# Fitting a minibinder to HypC

The binder covers a mixed surface on the bacterial hydrogenase assembly protein HypC: strands, neighboring loops and a helical stretch, with nonpolar side chains set among polar and acidic ones. The binder has 68 residues and meets this surface with its first two helices. All structures and binding effects here are model predictions, and experiments might show something different.

Target sequence: MCLGIPGKVIEIWEEAGTRMSTVEFGGTTKTVCLAYLPDMQVGEYTIVHAGFAITRLDEASANETLQMFADLGVLDDELAGEQPDRHETPGDMKRNSA

Starting binder: SEARMIEIARIAFEIFKSVLRKKNGLGPGEDNFSDEDMRKLRRFMRINAKNSPEPEEMQRIADSILNQ

Computed backbone of the complex, before any changes:
């Protein structure tokens, strides 16, 4: 999942000298490495790429970025995390009788 | 450091271009974006630079990338 959408840091811990975090994106969460931004704090926002937080954002900047994604019409796809094939599709039931 | 700032700026640039490609139905490496979309890309890069520890240097790096 390529997440250009800002997420909120809700938990931080350390593994082997590297700060790790849980980042929330519209109700889902991901484990994210803070090696590029070792001074991140809980409650701050970040943009995540390839499992790393790459940009610290205050709330106003995060909201501005979210608005940009909404204006482009891509927000729901980025929040869903690559689930359009797994969304309830007609004919997605197995033909097997249990 | 400058190398880390360049890396971060490049990542941000490619992230938003990927988003624009999805919006426009473009494939990898296709950068035929409208003027409006280019304004959004420049805005995204400015937000990234403004929030960095060295906003002026990061903006110069972003401008260099944008002029490629």
């Amino acid at each position: 999942m390529c997440l250009g959408i800002p997420g909120k840091v809700i938990e931080i811990w350390e593994e082997a000298g590297t700060r790790m975090s849980t980042v929330e994106f519209g109700g889902t969460t991901k484990t994210v490495c803070l090696a590029y931004l070792p001074d991140m704090q809980v409650g701050e926002y970040t943009i995540v790429h390839a499992g790393f937080a790459i940009t610290r954002l205050d709330e106003a900047s995060a909201n501005e970025t979210l608005q940009m994604f909404a204006d482009l019409g891509v927000l729901d796809d980025e929040l869903a995390g690559e689930q359009p094939d797994r969304h309830e599709t007609p004919g997605d039931m197995k033909r097997n009788s249990a | 450091s400058e190398a880390r700032m360049i890396e971060i700026a490049r990542i941000a640039f490619e992230i938003f271009k990927s988003v624009l490609r999805k919006k426009n139905g473009l494939g990898p490496g296709e950068d035929n974006f409208s003027d409006e979309d280019m304004r959004k890309l420049r805005r995204f890069m400015r937000i990234n630079a403004k929030n960095s520890p060295e906003p002026e240097e990061m903006q110069r790096i972003a401008d260099s990338i944008l002029n490629q």

Each variant is compared with the baseline, the best design up to that point. Edits are always to the binder.

## 1. Asn48Val

Asn48, in the binder's second helix, hydrogen-bonds to target Thr55. What happens when Asn48Val replaces its amide with a nonpolar branch?

The variant outperforms the starting design in silico and becomes the baseline. Valine only grazes Thr55, so the contacts do not explain the gain. Perhaps the hydrogen bond never repaid the cost of stripping water from the amide.

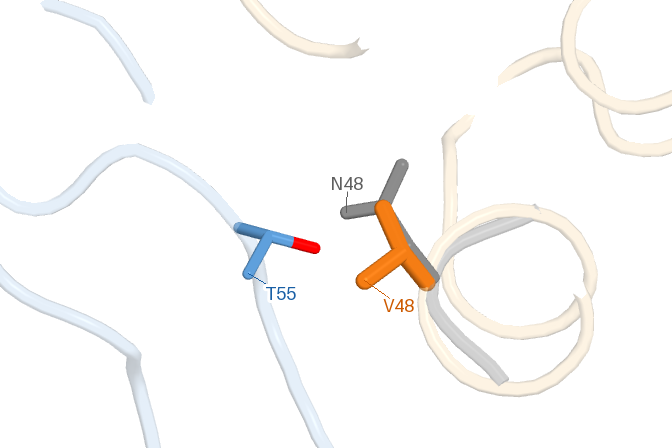
Asn48Val beside target Thr55, with the old side chain gray, the new one orange and target residues blue. In every panel, a dashed line is a polar contact in that particular model; the discussion ignores those that don't recur across predictions.

## 2. Phe44Tyr

One turn earlier, binder Phe44 rests against target Ile47 and Thr65. Does the hydroxyl added by Phe44Tyr make a difference?

Predicted binding is essentially unchanged, and the baseline keeps phenylalanine. Tyrosine retains those contacts, reaches target Phe69 and hydrogen-bonds to the backbone of target Gly4. The new bond may simply offset the cost of burying a polar group.

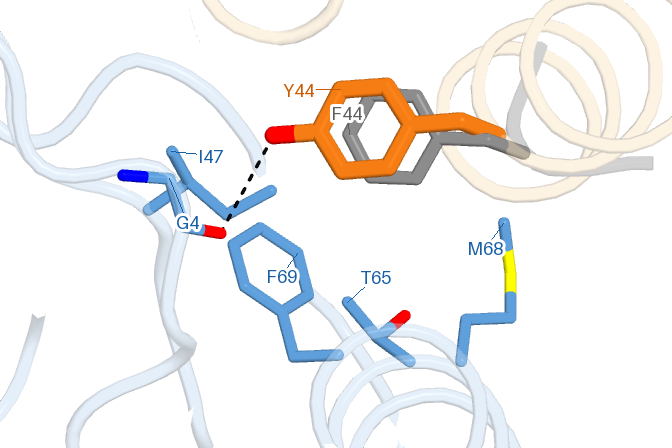
Phe44Tyr with target Gly4, Ile47, Thr65, Met68 and Phe69.

## 3. Val48Pro

Binder Val48 has only light contact with target Thr55. How does Val48Pro fare in its place?

It is a far poorer predicted binder, and valine stays. The model cannot place it on the target with confidence. Proline lacks the backbone hydrogen that a helix needs, so it probably distorts the second helix and displaces neighboring contacts.

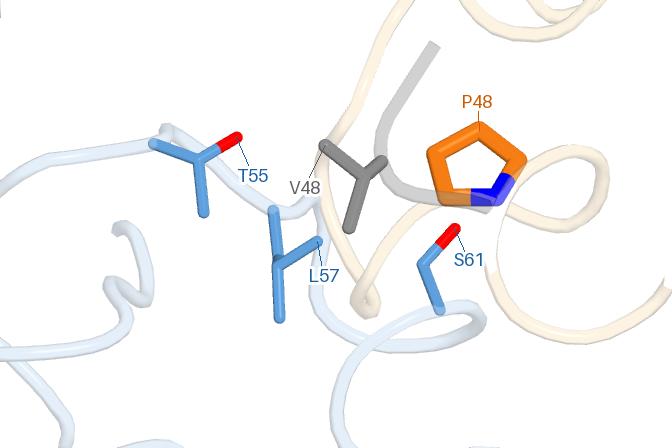
Val48Pro laid onto the baseline's pose, near target Thr55, Leu57 and Ser61.

## 4. Ser52Ala

Binder Ser52 lies in a loop after the second helix and has no consistent contact with HypC. What does Ser52Ala do by removing its hydroxyl?

The modelled interaction is about as strong as before, and the edit is not kept. Alanine also finds no regular partner on the target.

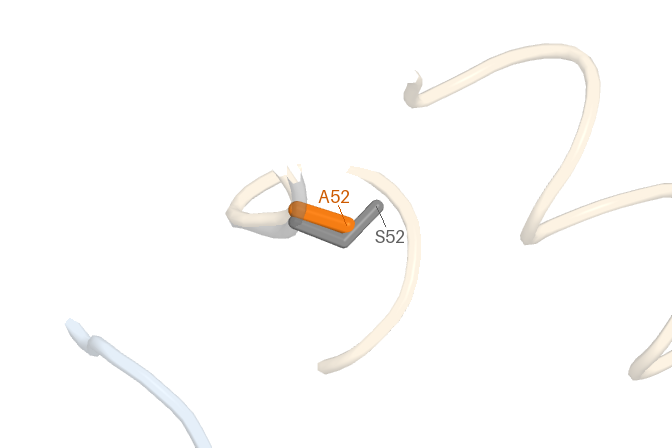
Ser52Ala, with no target residue close enough to draw.

## 5. Ile8Thr

In the first helix, binder Ile8 just brushes target Ile54. What follows from Ile8Thr, which keeps a branched shape but is smaller and more polar?

Predicted binding is improved, and Thr8 joins the baseline. It lightly touches target Ile54 and Thr55, which hardly accounts for the result. A small side chain with a hydroxyl may suit a spot beside a strand's polar backbone.

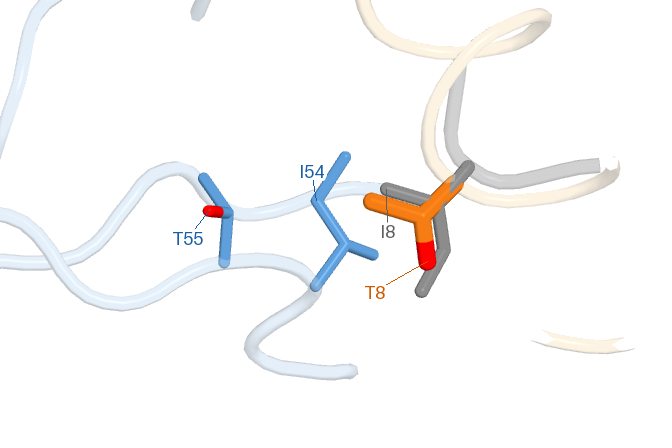
Ile8Thr beside target Ile54 and Thr55.

## 6. Arg4Lys + Leu20Lys + Phe44His + Val48Ala

In the binder's first helix, Arg4 lies against target Tyr36 and Leu20 against target Leu72. In the second, Phe44 meets target Ile47 and Thr65, while Val48 skims target Thr55. What is the joint effect of Arg4Lys + Leu20Lys + Phe44His + Val48Ala?

This variant is much less likely to bind, by the model, and all the edits are dropped. No reliable bound arrangement emerges. Making positions 20 and 44 more polar plausibly weakens nonpolar packing, but no single edit can be blamed.

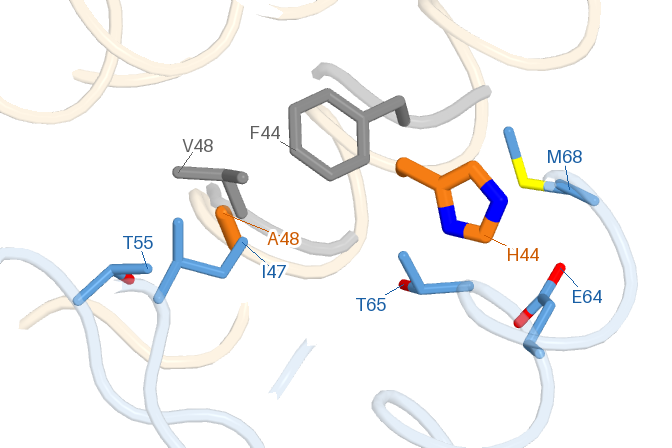
Phe44His and Val48Ala laid onto the baseline's pose, with target Ile47, Thr55, Glu64, Thr65 and Met68.

## 7. Ile15Phe

Binder Ile15, midway along the first helix, makes glancing contact with target Gly4, Ile47 and Ile54. How does the larger ring of Ile15Phe affect the fit?

The variant underperforms badly in silico, so isoleucine remains. Its position on HypC is uncertain. A rigid ring may be too bulky here, since light contact does not necessarily mean spare room.

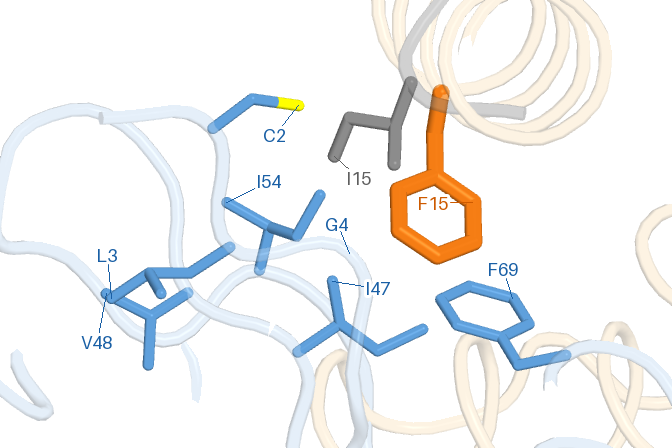
Ile15Phe laid onto the baseline's pose, among target Cys2, Leu3, Gly4, Ile47, Val48, Ile54 and Phe69.

## 8. Phe44Asp

The ring of binder Phe44 still sits against target Ile47 and Thr65. What if Phe44Asp substitutes a short, negatively charged side chain?

Predicted binding is sharply reduced, and the edit is discarded. The model settles on no trustworthy complex. Aspartate probably leaves a gap and buries a charge in nonpolar surroundings, whereas tyrosine preserves the ring.

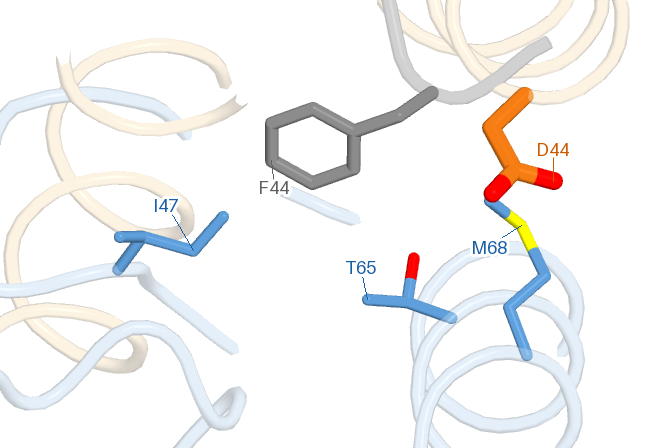
Phe44Asp laid onto the baseline's pose, with target Ile47, Thr65 and Met68.

## 9. Ile15Glu

Binder Ile15 lightly touches target Gly4, Ile47 and Ile54. How does this site respond to the flexible, acidic side chain of Ile15Glu?

The modelled interaction gets much weaker, and the baseline stands. Again the binder cannot be placed reliably. A carboxylate would likely lose its water here without finding a compensating partner, so polarity seems to matter as well as size.

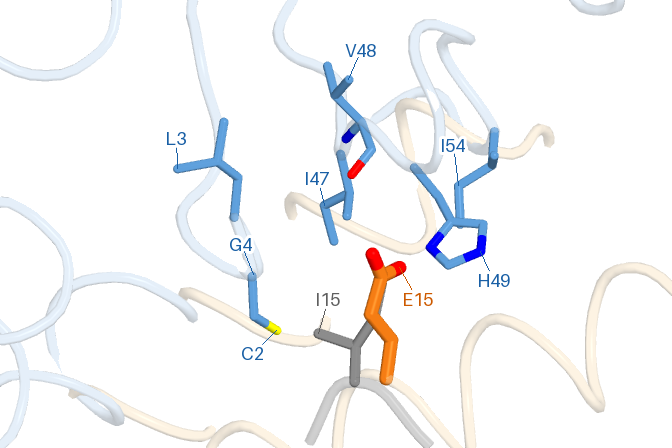
Ile15Glu laid onto the baseline's pose, among target Cys2, Leu3, Gly4, Ile47, Val48, His49 and Ile54.

## 10. Lys40Tyr

Binder Lys40, in the second helix, leans on target Leu72. What comes of trading its charged chain for an aromatic ring in Lys40Tyr?

The result is a better predicted binder and the new baseline. Tyrosine lies across target Met68, Asp71 and Leu72. Its broad face probably covers this largely nonpolar part of the target helix more fully than a slender lysine can.

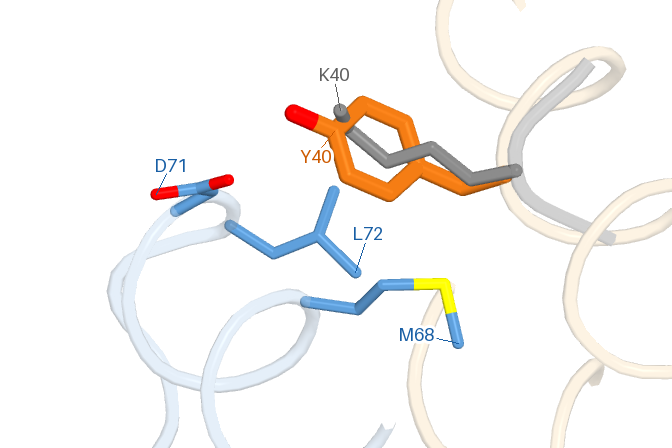
Lys40Tyr with target Met68, Asp71 and Leu72.

## 11. Glu56Pro

Binder Glu56 belongs to the third helix and has no lasting contact with the target. What does Glu56Pro do there?

Predicted binding holds about level, and the baseline keeps glutamate. Proline also stays off the interface. It is probably tolerated because it falls near the start of a helix, where its missing backbone hydrogen matters little.

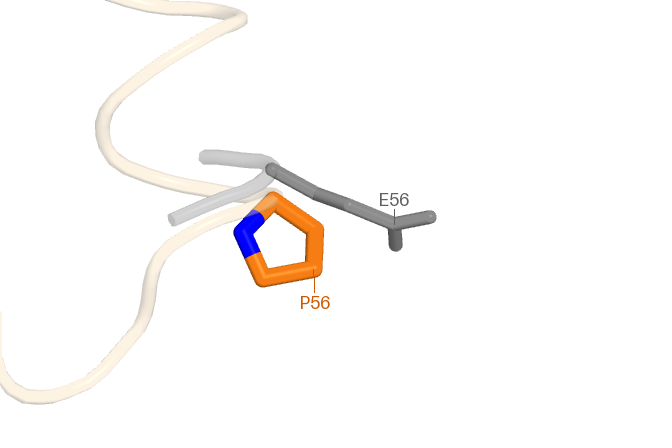
Glu56Pro, with no target residue within drawing range.

## 12. Ser52Ala

Binder Ser52 still has no regular target partner in its loop, but the baseline now carries Thr8 and Tyr40. How does Ser52Ala fare in this setting?

This time it underperforms in silico, and serine is retained. Alanine forms no stable target contact either, so the interface offers no explanation. An edit's predicted effect may depend on the rest of the sequence.

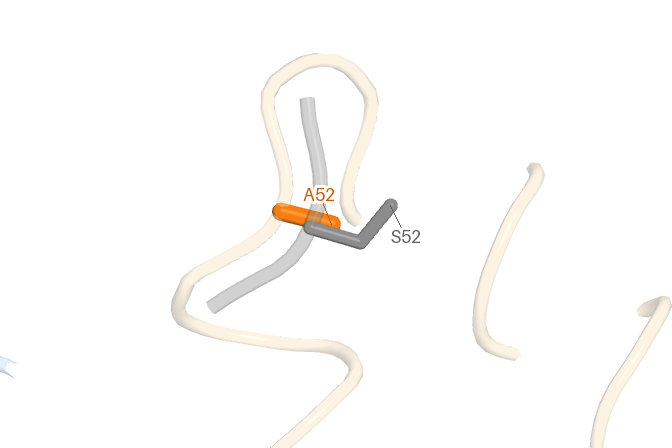
Ser52Ala in the updated baseline, with no target residue near enough to show.

## 13. Ile15Arg

In the current baseline, binder Ile15 grazes target Cys2, Leu3, Gly4, Ile47 and Ile54. What does the long, positive side chain of Ile15Arg bring?

Predicted binding is reduced, and Ile15 stays. Arginine brushes target Met1, Leu3, Gly4 and His49 but loses Ile47 and Ile54, while binder Thr8 settles against Ile54. Its reach may let the charge escape the nonpolar site, which could explain a milder loss than with phenylalanine or glutamate, though those were tried on an earlier baseline.

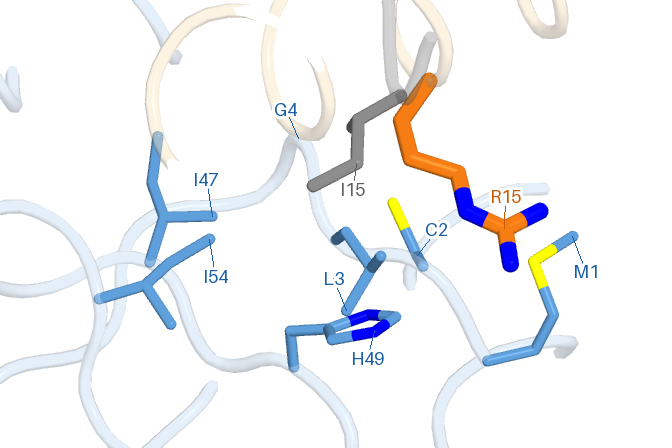
Ile15Arg among target Met1, Cys2, Leu3, Gly4, Ile47, His49 and Ile54.

## 14. Lys23Gln

Late in the first helix, binder Lys23 lies along target Leu72 and Val74. What changes when Lys23Gln makes it shorter and neutral?

The variant is less likely to bind, by the model, and is set aside. Glutamine keeps those contacts and even adds a hydrogen bond to the backbone of Leu72. The lost positive charge may matter more, since this stretch of HypC is rich in acidic residues.

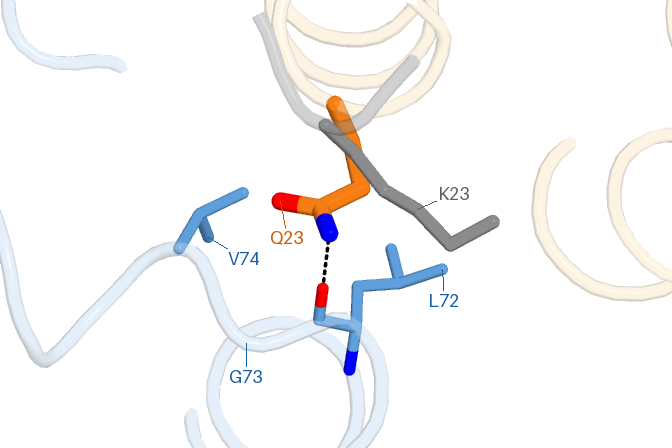
Lys23Gln beside target Leu72, Gly73 and Val74.

## 15. Asn51Val

At the end of the second helix, binder Asn51 nestles against target Arg56 and Leu57 and hydrogen-bonds to target Ser61 and the Asp58 backbone. What does Asn51Val, the same exchange tried at position 48, do here?

The modelled interaction weakens greatly, so asparagine is kept. Valine only skims Arg56, Leu57 and Ser61, and the hydrogen bonds vanish. Binder Thr8 gains packing and a backbone hydrogen bond with target Ile54, without rescuing the variant. Unlike Asn48, this amide appears to be an anchor, closely matched to its polar partners.

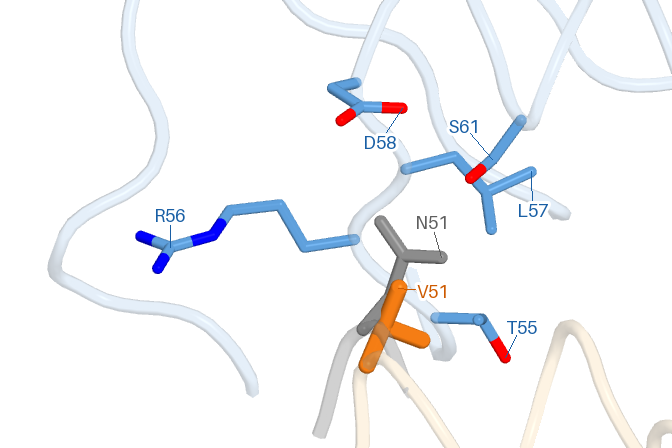
Asn51Val with target Thr55, Arg56, Leu57, Asp58 and Ser61.

## 16. Phe13His + Phe44Tyr + Glu56Pro + Glu57Leu

Binder Phe44 contacts target Ile47, Thr65 and Met68. Binder Phe13 in the first helix, and Glu56 and Glu57 in the third, have no persistent target contacts. How does Phe13His + Phe44Tyr + Glu56Pro + Glu57Leu compare with the baseline?

The combination is more likely to bind, by the model, and all its edits are carried forward. Tyr44 keeps the old contacts, adds target Phe69 and hydrogen-bonds to the target's Gly4 backbone, while the other new residues stay off the interface. Elsewhere, binder Thr8 gains a hydrogen bond to the backbone of target Ile54, and binder Leu20 loses its packing against target Leu72.

Phe44Tyr and Glu56Pro each made little difference alone on earlier baselines, and the other edits are never tested singly, so the credit cannot be assigned.

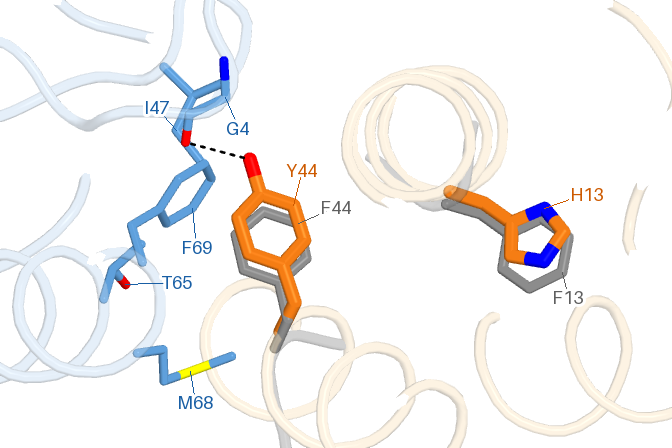
Phe44Tyr and Phe13His, with target Gly4, Ile47, Thr65, Met68 and Phe69.

## 17. Tyr40Gln

Binder Tyr40 spans target Met68, Asp71 and Leu72. What is the effect of Tyr40Gln, which puts an amide in place of the ring?

It gives a poorer predicted binder, and tyrosine remains. Glutamine makes only faint contact with Met68 and Leu72. Together with the lysine comparison, this suggests that broad coverage is what helps, and that merely removing a charge is not enough.

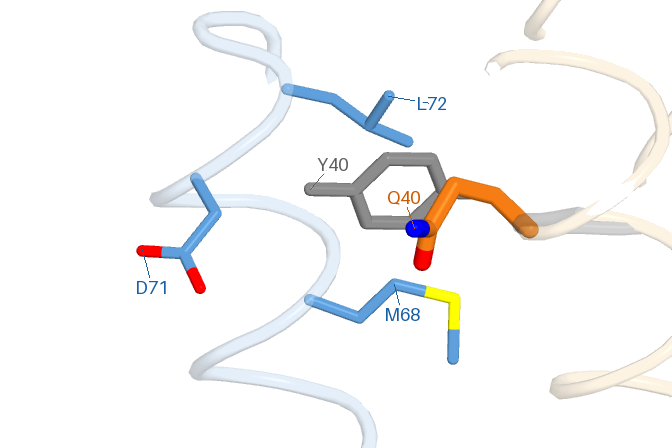
Tyr40Gln with target Met68, Asp71 and Leu72.

## What HypC wants from a binder

The best design is variant 16, which carries Ile8Thr + Phe13His + Lys40Tyr + Phe44Tyr + Asn48Val + Glu56Pro + Glu57Leu. It is a far better predicted binder than the starting design, and its interface is modelled with confidence.

Final binder: SEARMIETARIAHEIFKSVLRKKNGLGPGEDNFSDEDMRYLRRYMRIVAKNSPEPPLMQRIADSILNQ

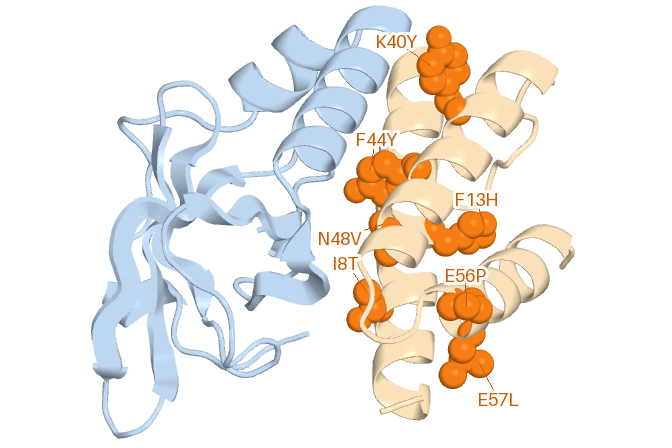
The whole final complex, with the target pale blue, the binder pale orange and side chains that differ from the start as orange spheres.

The predictions favor aromatic cover of the target's nonpolar center. Binder position 44 suits phenylalanine or tyrosine against target Ile47 and Thr65, and position 40 suits tyrosine across target Met68, Asp71 and Leu72. Binder Phe16 and Val19 add packing around target Phe69, as binder Ile11 does at target His49 and Ile54, and binder Ile47 at target Ser61 and Glu64, though none of these is varied.

Around that center, the predictions favor asparagine at binder position 51 for target Asp58 and Ser61, lysine at 23 beside target Leu72 and Val74, threonine at 8 beside target Ile54, and valine at 48. Binder Lys22 and Arg43, also unvaried, form salt bridges with target Glu78 and Glu64 respectively, and binder Arg4 rests on target Tyr36.

By the model, a binder should avoid bulk or charge in place of Ile15, an acid at 44, proline at 48 and loss of the amide at 51. Hydrogen bonds are best judged individually, since predicted binding can improve when one is removed and decline when one is added.